Student: The target is xylulose kinase from Bacteroidales: MKKSDNKNSNRIADAEQLTKEVQAIHSEMKVFEDAYKKETASLKQKIVQLEEDFLNRWLVDSTGRPVCKGMTIEKNGKRFKVIDRHQQFLFRYLGNARVSVLPEGKKRTLDIFPSELVEFTIVDLV

The starting design is an 80-residue minibinder: SLEIELAMLKDQYKKLQAYKKDLKAQIKDKKEAIKDDPDNAERNERNIPHVEGFLAEAKQDLIDLKAEIAEVEAQIAASQ

How does it sit?

Tutor: Every structure and outcome here is a computed prediction, with nothing measured experimentally. The binder lays two helices against the target. Its L16, Y19 and F54 meet a patch formed by target L90, Y93, N96 and F113. Acidic residues in and before its connecting loop pair with target K106 and R108, while its second helix begins beside target L110 and E116.

Student: What does R43→P do?

Tutor: Binder R43 touches target L110 and F120 and pairs with E116, close to the like charge of K75. With proline, the modelled interface deteriorates sharply. No reliable placement emerges, plausibly because proline disrupts the second helix.

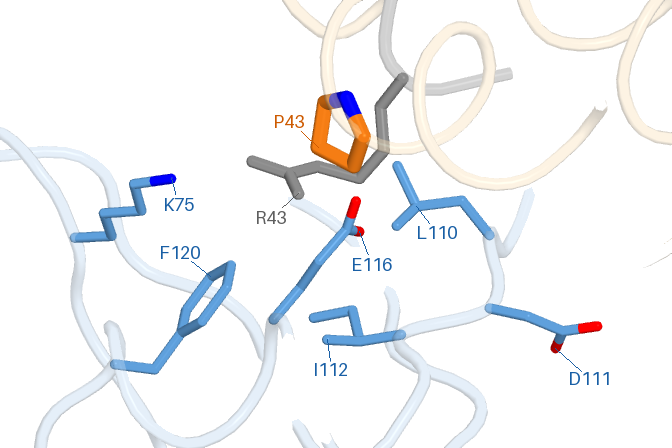
R43→P near target L110 and E116, with the old side chain gray, the new one orange and target residues blue. Only one of the repeated predictions is pictured each time, with dashes for its possible hydrogen bonds; the text goes by what most predictions agree on, which may be fewer bonds.

Student: And D37→E?

Tutor: In the binder's loop, D37 forms a salt bridge with target K106. The edit is disfavored by the calculation. Glutamate reaches the backbone of target K107 and R108 but gives up that bridge, so its extra length may misplace the charge.

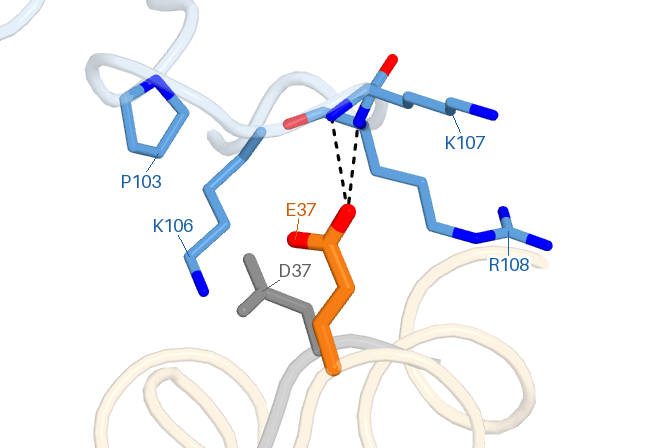
D37→E beside target K106, K107 and R108.

Student: What about D37→Y + R43→M?

Tutor: These replace the partners of target K106 and E116, and the pair is predicted to be damaging. The binder's position becomes uncertain. Removing the charge pairs could explain that, but neither edit can be blamed alone.

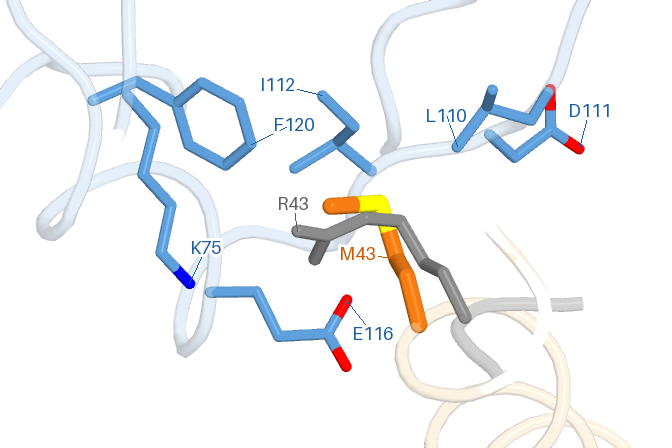
R43→M near target K75, L110 and E116.

Student: How does Q12→H + D39→N fare?

Tutor: Binder Q12, on the first helix, rests against target F91, and D39 in the loop pairs with target K106. The modelled interface deteriorates. There is no dependable arrangement to inspect, though neutralizing D39 is a possible cause.

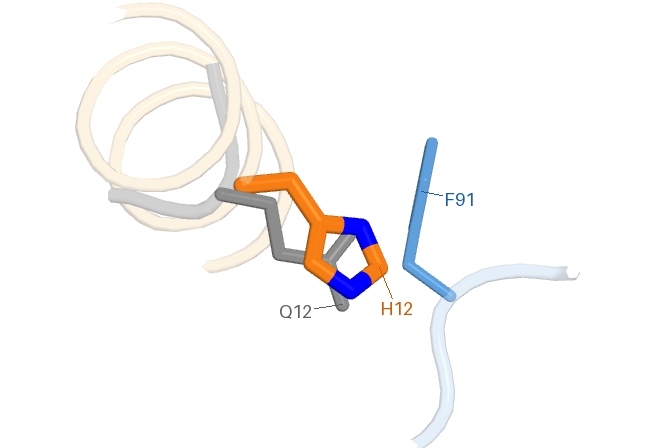
Q12→H beside target F91.

Student: What happens with R43→H?

Tutor: This again replaces the arginine near target K75, L110 and E116. The modelled interface improves, and this design becomes the template. Histidine stays against L110 and hydrogen-bonds to the target's D111 backbone. That fit, with less repulsion from K75, may outweigh the lost E116 bridge.

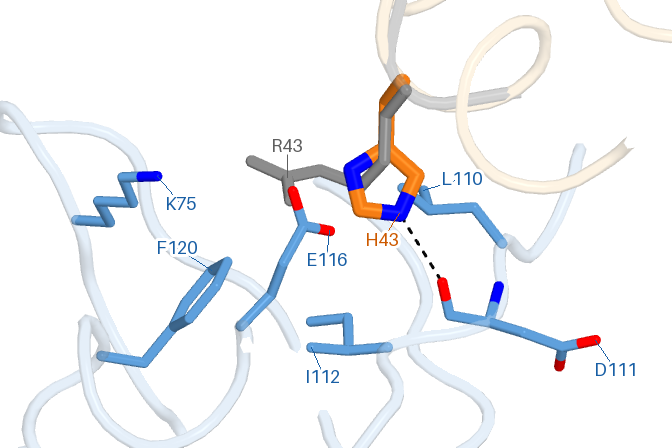
R43→H among target K75, L110, D111 and E116.

Student: And D39→E + R46→K?

Tutor: Binder D39 pairs with target K106, and R46, on the second helix, with target E116. The calculation disfavors this design. Both bridges survive, but close packing against target K106 and R108 diminishes, suggesting that shape matters alongside charge.

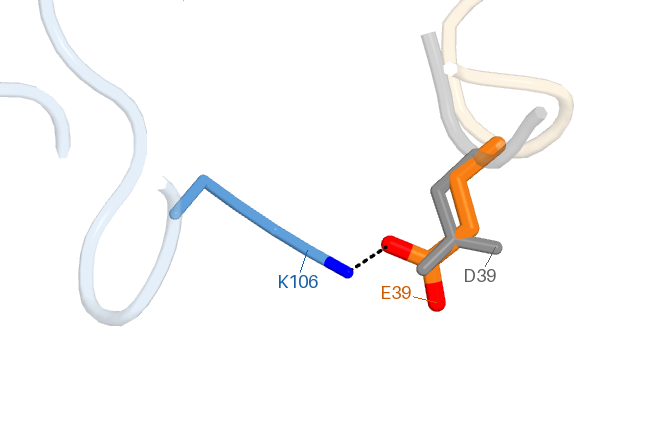
D39→E beside target K106.

Student: What of N40→M + A58→L?

Tutor: The binder's loop residue N40 touches target L110, while A58 on the second helix has no consistent partner. Together the edits are predicted to be damaging. Methionine adds target F80 and leucine reaches target Y93, but binder F54 leaves target F113 and binder E68 leaves target R92. Those losses may outweigh the gains.

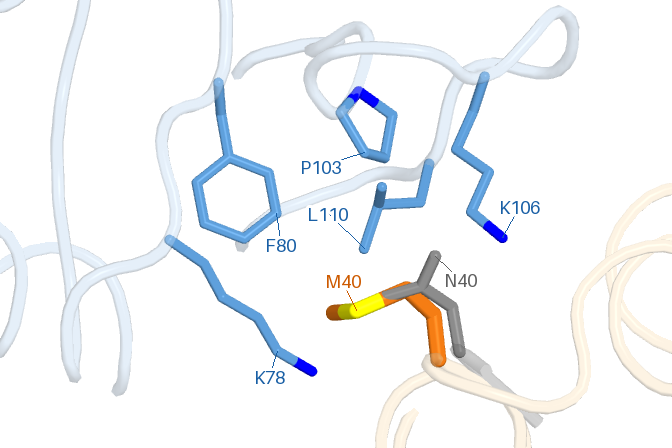
N40→M near target F80 and L110.

Student: What does D36→L change?

Tutor: Binder D36, ending the first helix, lies against target R108 and forms a salt bridge with it. The modelled interface deteriorates. Leucine only grazes the arginine, probably because it offers no complementary charge.

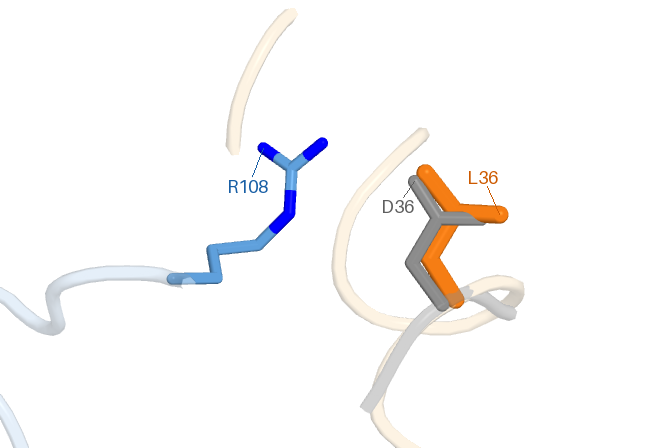
D36→L beside target R108.

Student: How about Y19→F + E57→M?

Tutor: On the first helix, Y19 touches target Q88, L90 and Y93 and hydrogen-bonds to N96. On the second, E57 touches target Y93. The combination is predicted to be advantageous and becomes the template. Phenylalanine keeps the tyrosine's neighbors, while binder Q26 takes over the hydrogen bond to N96. Methionine lies along target R92 and Y93, its backbone hydrogen-bonding to Y93. Less polar side chains seem to suit this patch, though the credit cannot be divided.

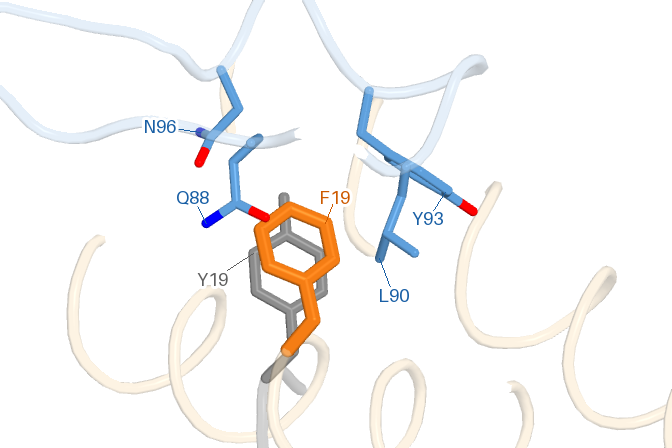
Y19→F among target Q88, L90, Y93 and N96.

Student: And F19→Y + D36→S?

Tutor: Binder F19 sits in that patch, and D36 pairs with target R108. This design is disfavored by the calculation. Tyrosine reclaims target N96 from binder Q26, and serine finds no lasting contact. Either could contribute, and the loss of aspartate echoes D36→L.

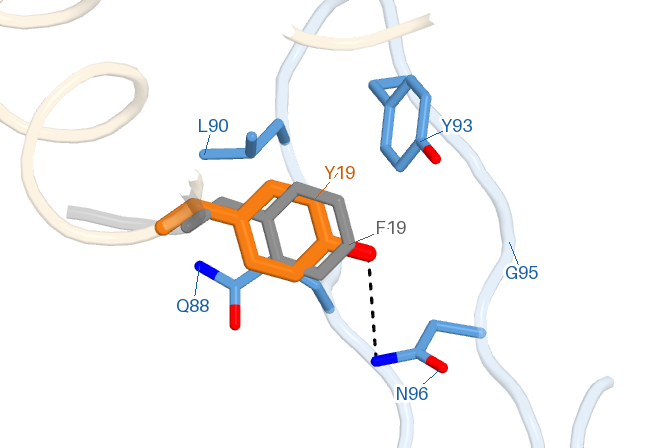
F19→Y near target L90, Y93 and N96.

Student: What does M57→R do?

Tutor: Binder M57 lies along target R92 and Y93. Arginine is predicted to be tolerated, without a clear gain, so the template keeps methionine. The packing persists, and a new hydrogen bond to R92's backbone may offset the repulsion between the arginines.

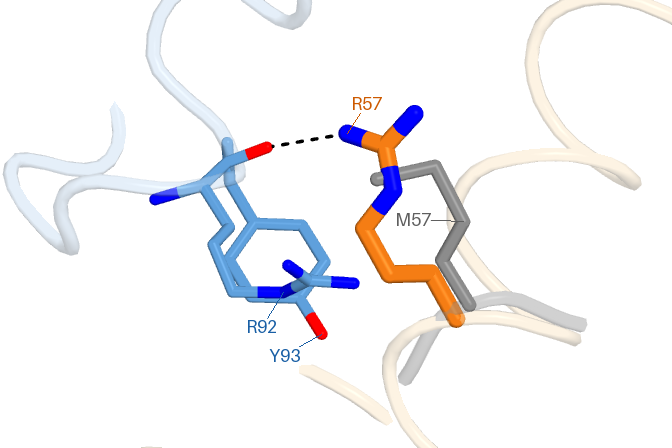
M57→R beside target R92 and Y93.

Student: And D22→E?

Tutor: Binder D22, on the first helix, scarcely reaches target R98. The modelled interface holds about level, and the template stays. Glutamate does form a salt bridge with R98, perhaps gaining only what it costs to restrain and desolvate the side chains.

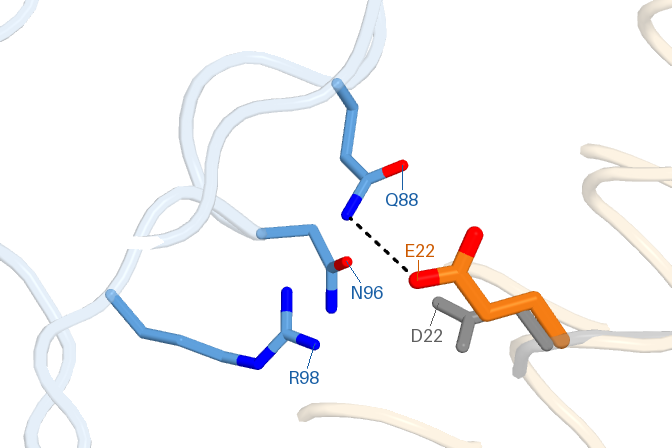
D22→E near target R98.

Student: What about A33→G + N40→Y?

Tutor: Binder A33, on the first helix, contacts target R108, and N40 contacts target L110. The calculation favors this design, making it the template. Glycine hardly meets R108, but tyrosine spreads across target F80, P103, K106 and L110, and binder D37 regains its K106 bridge. A broad ring plausibly suits that largely nonpolar surface, although neither edit appears alone.

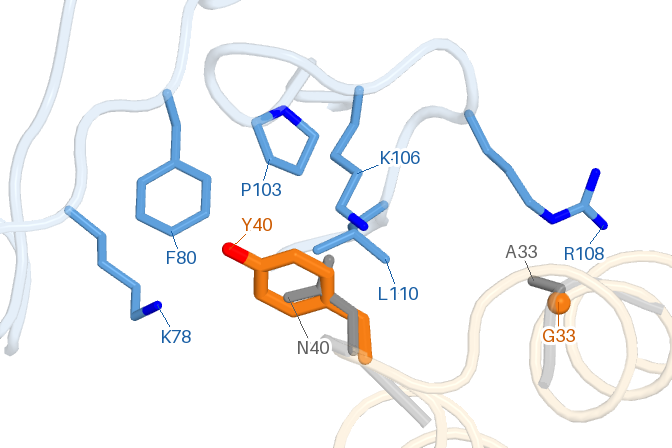
A33→G + N40→Y near target F80, P103, K106, R108 and L110.

Student: How does K15→W + H43→L fare?

Tutor: Binder K15, on the first helix, touches target F89, while H43 meets target L110 and the D111 backbone. The pair is predicted to be tolerated, with little change, and is not carried forward. Tryptophan contacts target L90, while leucine only brushes its neighbors. Either the new packing compensates, or histidine's hydrogen bond matters little here.

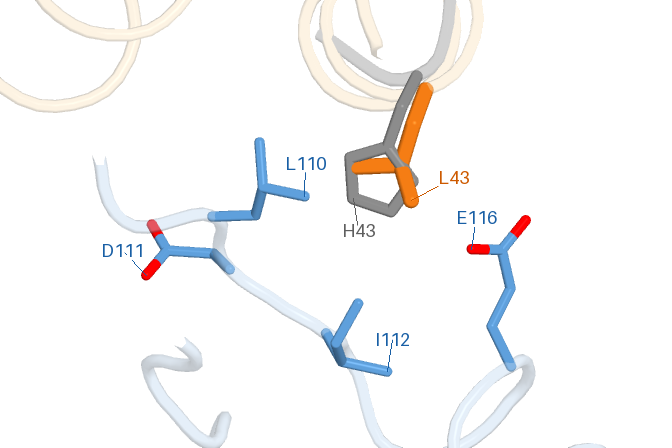
H43→L near target L110, D111, I112 and E116.

Student: And H50→R?

Tutor: On the second helix, H50 rests on target F113 and hydrogen-bonds to the G95 backbone. The calculation is essentially indifferent, so histidine stays. Arginine keeps F113 and bonds to target S115 instead, while binder R46 loses its bridge to target E116. The exchanges may cancel out.

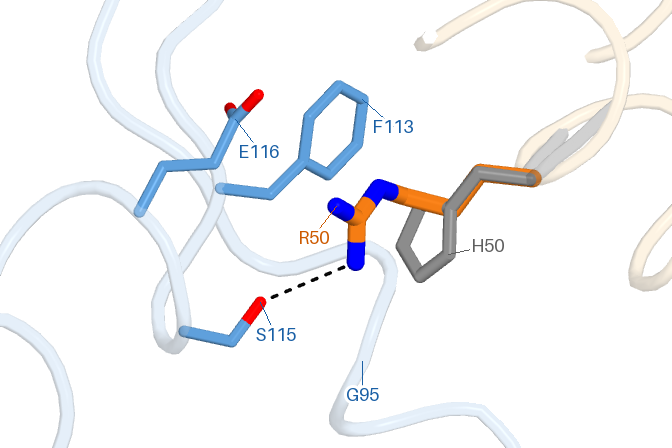
H50→R among target G95, F113 and S115.

Student: What happens with G33→D + F54→R?

Tutor: Binder G33 skims target R108, and F54, on the second helix, nestles against target Y93, G95 and N96. The modelled interface deteriorates severely. Aspartate pairs with R108, but binder D29 loses its hold there. Arginine bonds to the G95 backbone and touches target N96 and F113, leaving Y93. Competition for R108 or a charge in the aromatic patch could be responsible.

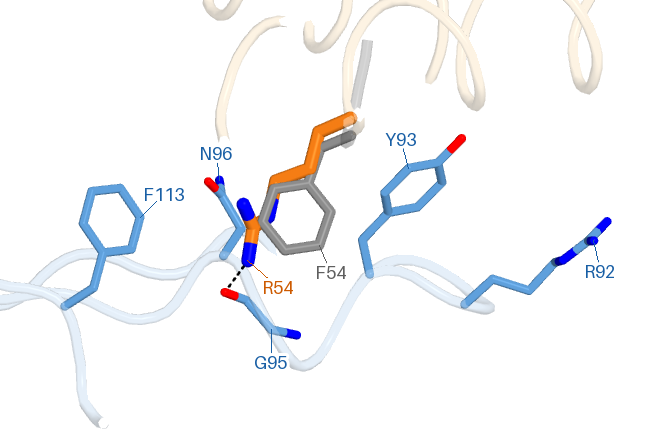
F54→R near target Y93, G95, N96 and F113.

Student: Which design comes out best overall?

Tutor: The one carrying Y19→F + A33→G + N40→Y + R43→H + E57→M. It is strongly favored over the start by the calculation, and its interface is confidently predicted: SLEIELAMLKDQYKKLQAFKKDLKAQIKDKKEGIKDDPDYAEHNERNIPHVEGFLAMAKQDLIDLKAEIAEVEAQIAASQ

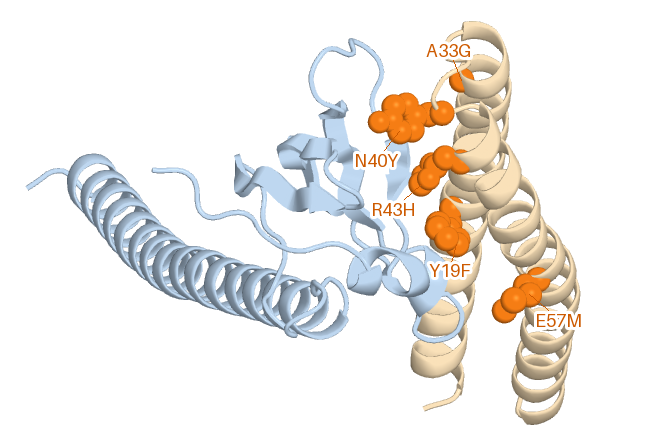
The final complex, with the target pale blue, the binder pale orange and side chains that differ from the start as orange spheres.

Student: So what does this target want from a binder?

Tutor: The predictions favor nonpolar packing around target L90, Y93 and N96, supplied by binder L16, F19 and F54, with a long side chain, methionine or arginine, at 57. They also favor the design with tyrosine at 40, covering target F80, P103 and L110, alongside glycine at 33. At binder position 43, histidine is preferred to arginine, and leucine is tolerated together with W15. Binder K30, N47, H50 and V51 surround target F113.

Facing target K106 and R108, the predictions favor keeping the binder's acidic cluster, especially aspartate at 36 and 37, and probably at 39. They argue against proline at 43, against neutralizing or lengthening those aspartates, and against combining aspartate at 33 with arginine at 54. An extra salt bridge alone does not guarantee better predicted binding.